Scientist: The target is the FAD assembly factor SdhE from Rhodobacterales: MKQSSSKEPRDIREKRLRMRSMRRGTKEMDIILEGFVAMSLSNFDNGTLDEYEALLDENDQDLYQWISGQTDIPSQHTKVINLIKTYLHHKRG

The starting binder is an antibody Fv, numbered sequentially along each chain: VH: EVQLQQSGAELVRPGASVKLSCTASGFTSTSEQAHWVKQRPEQGLEWIGRIFLDTGIIRYAPKFQDKATITADTSSNTAYLQLSSLTSEDTAVYYCTRTKDGFFTYLAYWGQGTTLTVSS VL: DIQMTQTTSSLSASLGDRVTISCRASQDIYNNLNWYQQKPDGTVKLLIYYADTLYSGVPSRFSGSGSGTDYSLTISNLEQEDIATYFCQQDLNLRITFGGGTKVEIK

Structure prediction before any mutation:
């Protein structure tokens, strides 16, 4: 029996976050985030999942600008944006 | 392959202005950043600023905010660096450099450098 | 601004030596660290990006490592053509900065 706050099973949370990643509203962000979660999401600890979920609350224009280096990354998103950049560097050199 | 060709050496007097150019060839991407870097004799590399070629968004290092003006002409694939109110401190080699595309920030391509000499 | 420090400004080594060049950032830069080679004639080339990824066409004797604030460039088998000055550079944020450079000479 699990203790503490209301809990979503890990597999359900992952499915929800994958769906949010693929349904962003711009084609560029759909492609980037879909590939990122396919490669990386299952390996995140809960803290990193929390940070990724918070990132998904941001709009696609801001996400694109942070990933492409057009604007500075807010401090609360630095870790996860850099995980996305790591994925992109491995896909394109 | 990608090549960056910079304009030739300049000898100018203090107080004047100069405009250096950097033309890219071999590019197939449309989303690059063009950067300018200064190197004084026997000194390190000092970032001046950059421009996104597709949007025109510019950033300068604070030291160069009132010294440098970066522009670009996308139809000729050319970036420019204008330096104003020249002093002996501006004597240096100036490099243009570019990112590979719009998603990566490393400086993949470098021009040959342009020597600027400010002499009275 | 994020300061990049290369404490060794110059080093001498023999052909065939393993050479390690250090670079320290004033804050965590999350592997947003690049290495450049400047030959004596002024030619500048990218060697390593994102801390440890070898750029296309760069000899495999070059490698990068590190994380957080501490990064290194290693040349596993020093060759004559490796006489150059090596610069680290961070691109975590919009105002990129370079280290002061480390000149490598053959003794």
């Amino acid at each position: 029996m699990k203790q503490s706050s209301s809990k979503e099973p890990r597999d359900i949370r992952e499915k929800r976050l994958r769906m949010r990643s693929m349904r962003r509203g711009t084609k560029e962000m759909d492609i980037i985030l879909e590939g990122f979660v396919a490669m990386s999401l299952s390996n995140f600890d809960n803290g990193t999942l929390d940070e990724y979920e918070a990132l998904l609350d941001e709009n696609d224009q801001d996400l694109y600008q942070w990933i492409s280096g057009q604007t500075d990354i807010p401090s609360q998103h630095t870790k996860v944006i850099n995980l996305i950049k790591t994925y992109l560097h491995h896909k394109r050199g | 392959e990608v090549q960056l060709q910079q304009s030739g050496a300049e000898l100018v007097r203090p107080g004047a202005s100069v405009k250096l150019s950097c033309t890219a060839s071999g590019f197939t991407s449309t989303s690059e950043q063009a950067h300018w870097v200064k190197q004084r004799p026997e000194q390190g590399l000092e970032w001046i600023g950059r421009i996104f070629l597709d949007t025109g968004i510019i950033r300068y290092a604070p030291k160069f905010q009132d010294k440098a003006t970066i522009t670009a002409d996308t139809s000729s694939n050319t970036a420019y660096l204008q330096l104003s109110s020249l002093t002996s401190e501006d004597t240096a080699v100036y490099y243009c450099t570019r990112t590979k595309d719009g998603f990566f920030t490393y400086l993949a391509y470098w021009g040959q450098g342009t020597t600027l000499t400010v002499s009275s | 601004d994020i300061q990049m420090t290369q404490t060794t400004s110059s080093l001498s080594a023999s052909l065939g030596d393993r050479v390690t060049i250090s670079c320290r950032a004033s804050q965590d830069i999350y592997n947003n660290l690049n290495w450049y080679q400047q030959k004596p004639d002024g030619t500048v080339k990218l060697l390593i990006y994102y801390a440890d990824t070898l750029y296309s066409g760069v000899p495999s004797r070059f490698s990068g490592s590190g994380s957080g604030t501490d990064y290194s460039l290693t040349i596993s088998n020093l060759e004559q053509e490796d006489i150059a000055t090596y610069f680290c550079q961070q691109d975590l944020n919009l105002r990129i900065t370079f280290g002061g450079g480390t000149k490598v000479e053959i003794k």

Where does it sit?

Colleague: We label binder residues heavy or light; all others belong to the target. Heavy CDR-H3 reaches helical residues I32, Y64, L88, H89 and R92. The light chain lies along the helix from T78 to H89, and both chains meet the loop from G69 to D72. All structures and binding effects here are predictions, with nothing made or measured.

Scientist: What does heavy F103L, in CDR-H3, do?

Colleague: The modelled interface improves, and this candidate becomes the parent sequence. Phenylalanine packs against I32 and Y64, whereas leucine keeps only Y64. The contacts alone don't explain the gain, though a smaller, more flexible hydrophobic group may fit more comfortably.

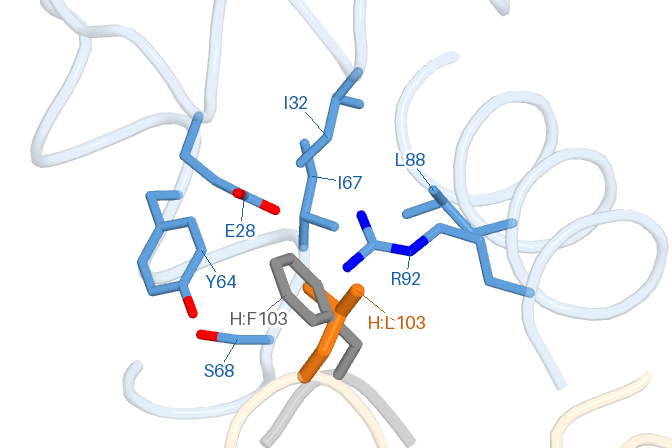
Heavy F103L near target I32 and Y64, with the old side chain gray, the new one orange and target residues blue. Here and below, any dashes link polar atoms that lie close in one sampled model; the text follows the consensus of the predictions, so the two can differ.

Scientist: How about heavy G102I and T105G together with light D91Q?

Colleague: That candidate is predicted to bind more weakly, so we drop it. Heavy I102 grazes Y64 and S68, as glycine does, plus Q70. Heavy G105 gives up threonine's faint touch on S68 and G69. Light Q91 brushes H89 as well as K85, but lacks aspartate's negative charge beside that lysine. No single substitution can be blamed.

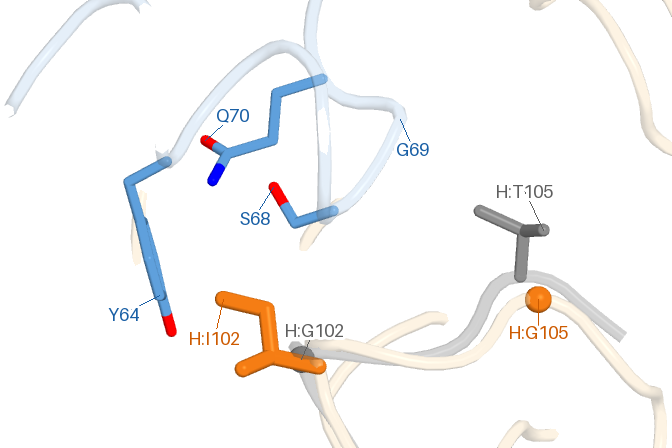
Heavy G102I and T105G beside target Y64, S68, G69 and Q70.

Scientist: And heavy I57N, G102I and Y106E?

Colleague: The modelled interaction gets stronger, and all three enter the parent sequence. In CDR-H3, heavy E106 forms a salt bridge with R92, where tyrosine only skims G93. Heavy I102 still just grazes Y64 and S68, position 57 in CDR-H2 has no stable contact either way, and light Y49 lets go of G93. The new charge pair is a plausible cause, but it isn't isolated.

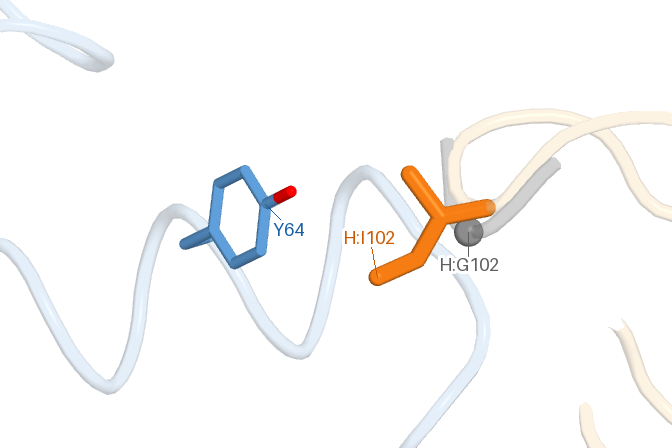
Heavy G102I next to target Y64.

Scientist: What happens with heavy R50I, in CDR-H2?

Colleague: It is about level by the score, so arginine stays. In the parent sequence it only brushes G69 and Q70, and isoleucine makes no lasting contact. Heavy Q33 gains a hydrogen bond to the S68 backbone, while light L94 stops packing on D72. The arginine seems to contribute little here.

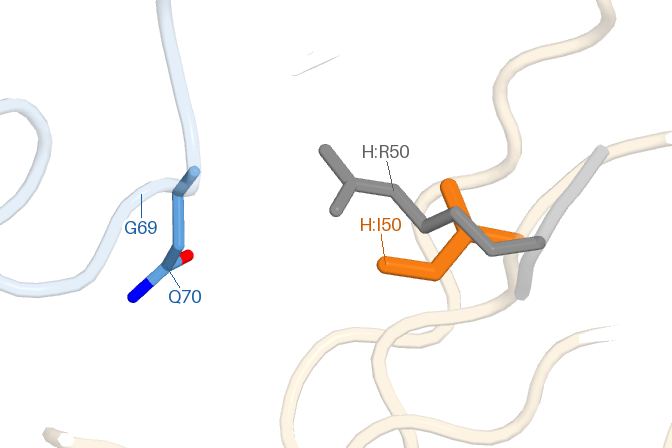
Heavy R50I near target G69 and Q70.

Scientist: What about heavy L103I?

Colleague: The modelled interface deteriorates sharply, and we keep leucine. It packs on Y64 and S68 in the current parent sequence, but isoleucine reaches only Y64. Light Y50 also loses its hydrogen bond to the T86 backbone. These side chains are isomers, so shape probably matters: isoleucine branches closer to the backbone and may crowd the loop.

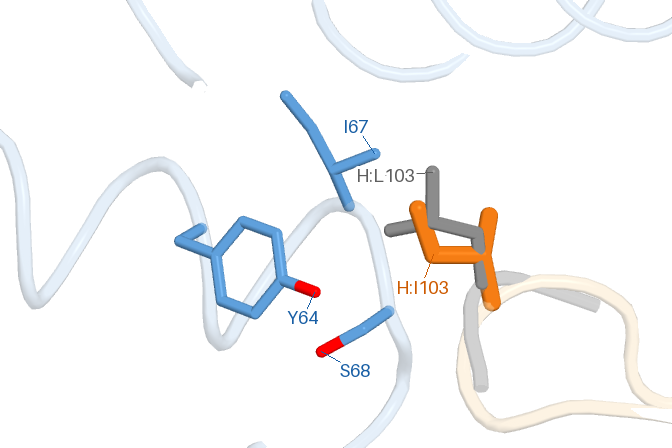
Heavy L103I with target Y64, I67 and S68.

Scientist: And its neighbor, with heavy F104W?

Colleague: That is predicted to bind far more weakly and is set aside. Phenylalanine lies against L88, H89 and R92, while tryptophan holds only R92. Light Y50 loses its T86 backbone bond, and light L94 its packing on D72. The double ring may be too bulky to settle into the same spot.

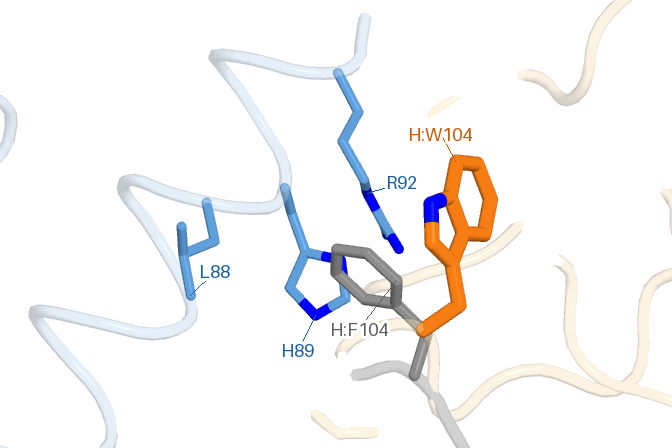
Heavy F104W against target L88, H89 and R92.

Scientist: How does light Y50H, in CDR-L2, fare?

Colleague: The modelled interaction is essentially unchanged, and tyrosine remains. Histidine preserves the hydrogen bond to T86 and the packing on T86 and H89, but not tyrosine's bonds to the N82 and T86 backbone. Light L94 also packs less on the target loop. A smaller polar ring apparently does enough.

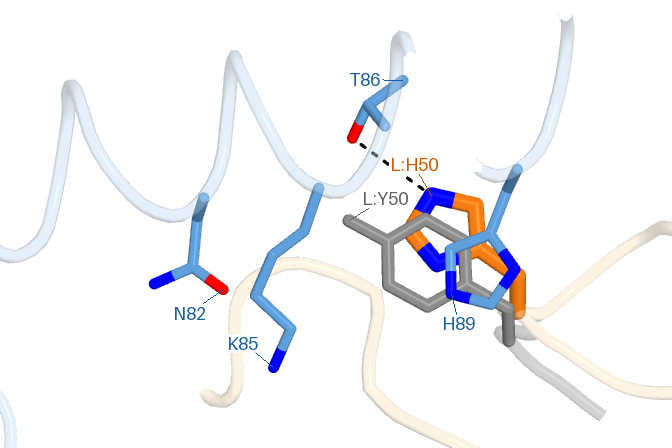
Light Y50H alongside target N82, T86 and H89.

Scientist: What does heavy F104Q give?

Colleague: A candidate that is far inferior by the score, which we discard. Glutamine packs on R92 but leaves L88 and H89, and light Y50 loses its T86 backbone bond. New hydrogen bonds, from heavy R50 to the Q70 backbone and light T53 to H89, don't compensate. A polar amide is probably a poor replacement for a hydrophobic ring beside L88.

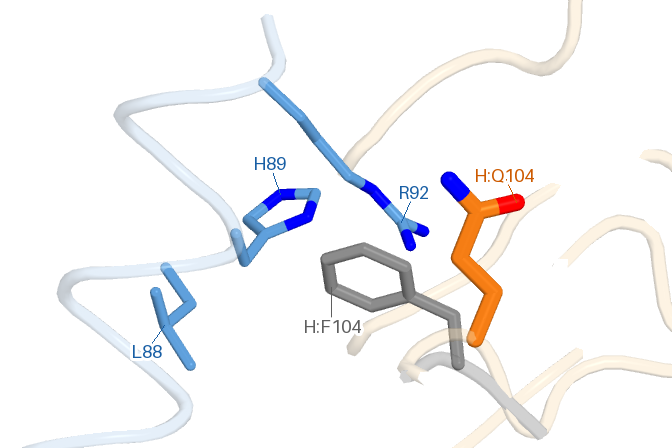
Heavy F104Q with target L88, H89 and R92.

Scientist: Suppose we combine heavy L103S and F104A with light Y50V?

Colleague: The modelled interface deteriorates greatly, so the parent sequence stands. No reliable binding arrangement emerges, and the new contacts can't be read. The replaced side chains cover Y64, S68 and much of the helix from N82 to R92. Shrinking them together plausibly removes too much surface, though we can't apportion the loss.

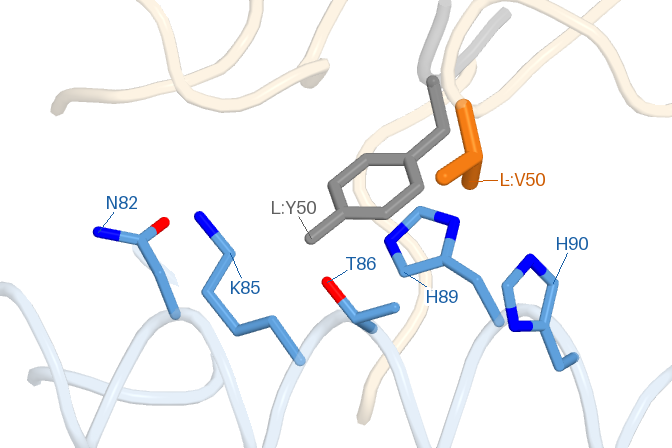
Light Y50V near target N82, T86 and H89.

Scientist: What about light Y49F, in the framework?

Colleague: Predicted binding hardly moves, and we retain tyrosine. Both rings pack on H89 and R92, which suggests the hydroxyl is dispensable. Light L94 loses several contacts with the target loop, at no evident net cost.

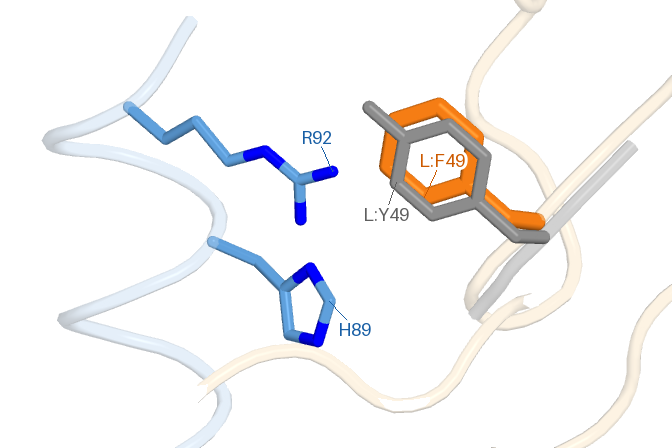
Light Y49F beside target H89 and R92.

Scientist: And light Y50E?

Colleague: The modelled interaction gets weaker, so it isn't adopted. Glutamate hydrogen-bonds to T86 and H89 and packs on T86, but loses tyrosine's backbone bonds and its packing on H89. Despite a few gains elsewhere, heavy F104 also stops packing on L88, H89 and R92. Since histidine is tolerated, a ring here may help hold this whole patch together.

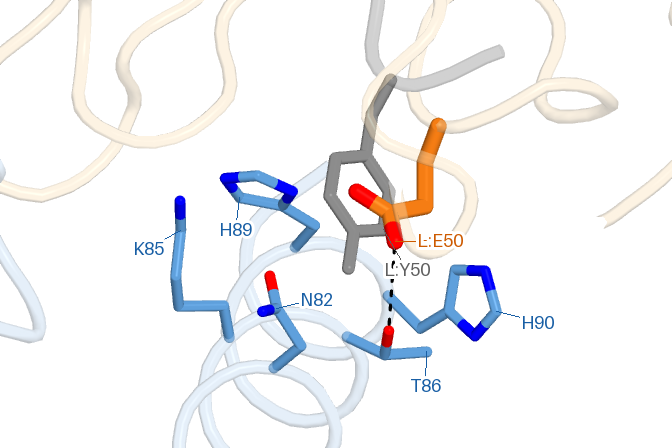
Light Y50E with target N82, T86 and H89.

Scientist: What does heavy F104A do alone?

Colleague: It is predicted to bind much more weakly, and phenylalanine stays. Alanine's methyl group scarcely reaches R92 and leaves L88 and H89 behind. Heavy F52 gains packing on G69, but light Y50 and L94 both lose contacts. Like tryptophan and glutamine, alanine gives up L88 and H89, suggesting that the position needs both the right size and hydrophobic character.

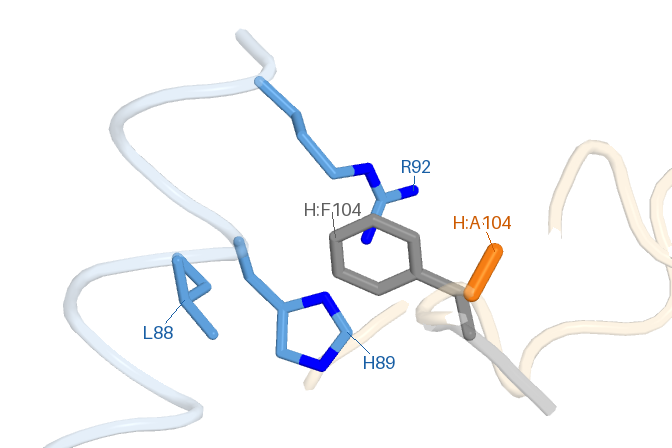
Heavy F104A facing target L88, H89 and R92.

Scientist: How about light L94V, in CDR-L3?

Colleague: This candidate is superior by the score and becomes the parent sequence. Valine keeps the packing on T71 and D72 and the backbone hydrogen bond to D72, but gives up Q70. Heavy R50 now hydrogen-bonds to the Q70 backbone. The shorter side chain may let the target loop settle better between the two chains.

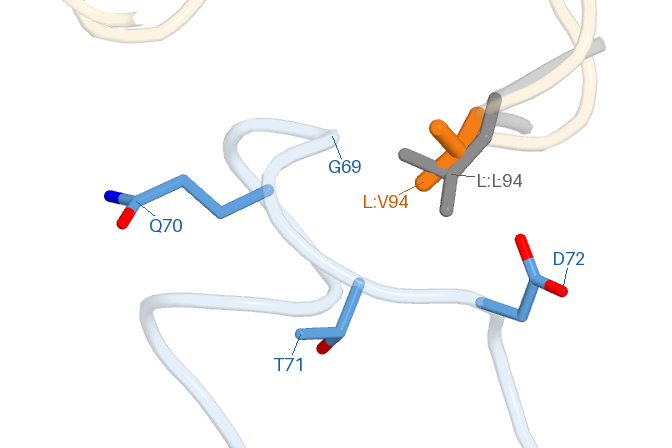
Light L94V along target Q70, T71 and D72.

Scientist: What comes of heavy F52V, in CDR-H2?

Colleague: The modelled interface holds roughly steady, so we keep phenylalanine. Valine packs on Q70 too, and heavy R59 picks up a salt bridge with D72. An aromatic ring doesn't appear essential here.

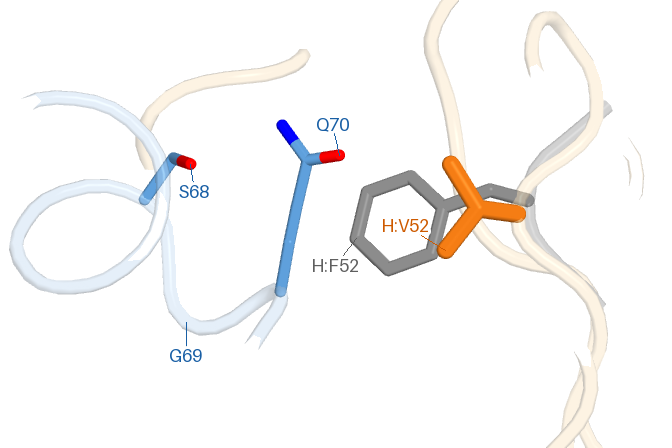
Heavy F52V near target G69 and Q70.

Scientist: And heavy D101S, in CDR-H3?

Colleague: Predicted binding is about the same, and aspartate remains. Serine loses the salt bridge with R92 and finds no stable contact of its own. Heavy E106 also pairs with R92 in the parent sequence, which may make a second acid redundant.

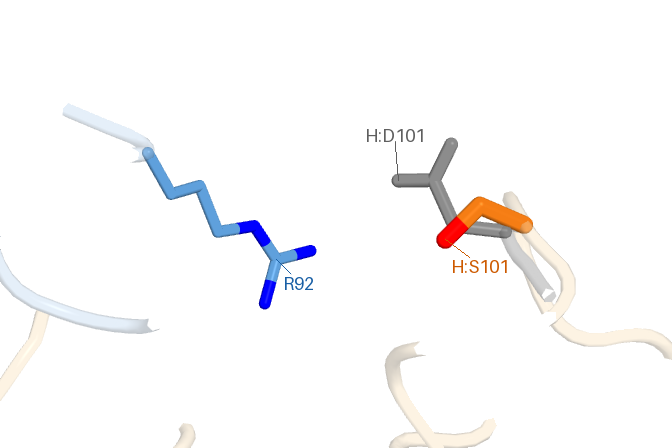
Heavy D101S beside target R92.

Scientist: Which design comes out best overall?

Colleague: The one carrying heavy I57N, G102I, F103L and Y106E with light L94V. It is predicted to bind far more tightly than the start, with a confidently modelled interface.

Its sequence is: VH: EVQLQQSGAELVRPGASVKLSCTASGFTSTSEQAHWVKQRPEQGLEWIGRIFLDTGNIRYAPKFQDKATITADTSSNTAYLQLSSLTSEDTAVYYCTRTKDILFTELAYWGQGTTLTVSS VL: DIQMTQTTSSLSASLGDRVTISCRASQDIYNNLNWYQQKPDGTVKLLIYYADTLYSGVPSRFSGSGSGTDYSLTISNLEQEDIATYFCQQDLNVRITFGGGTKVEIK

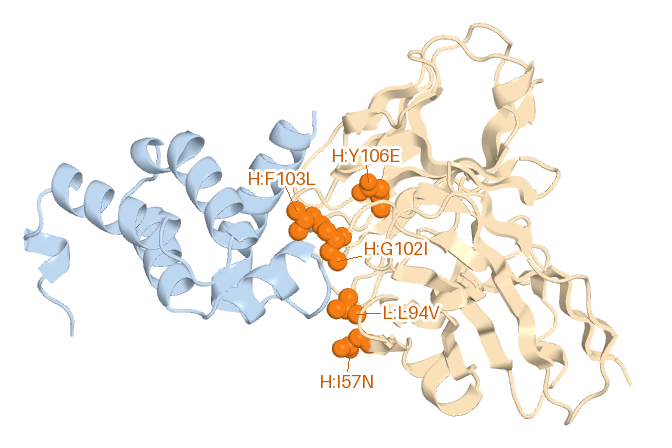
The whole final complex, with the target pale blue, the binder pale orange and side chains that differ from the start as orange spheres.

Scientist: So what does this target want from a binder?

Colleague: Above all, the predictions favor well-fitted hydrophobic side chains in CDR-H3: leucine at heavy 103 against Y64, and phenylalanine at heavy 104 against L88, H89 and R92. They also favor a ring that can hydrogen-bond at light 50, beside T86 and H89, and a compact valine at light 94, on T71 and D72. An acid near R92 looks suitable, although heavy E106's benefit is never isolated and heavy D101 is replaceable alongside it. Light Y30 and N32 contact the helix around N82 but are never varied, while light 49 and heavy 50 and 52 each tolerate the substitution tried.

The predictions argue against isoleucine at heavy 103, against a bulkier, polar or tiny residue at heavy 104, and against glutamate at light 50. Extra hydrogen bonds elsewhere don't make up for lost packing on L88 and H89.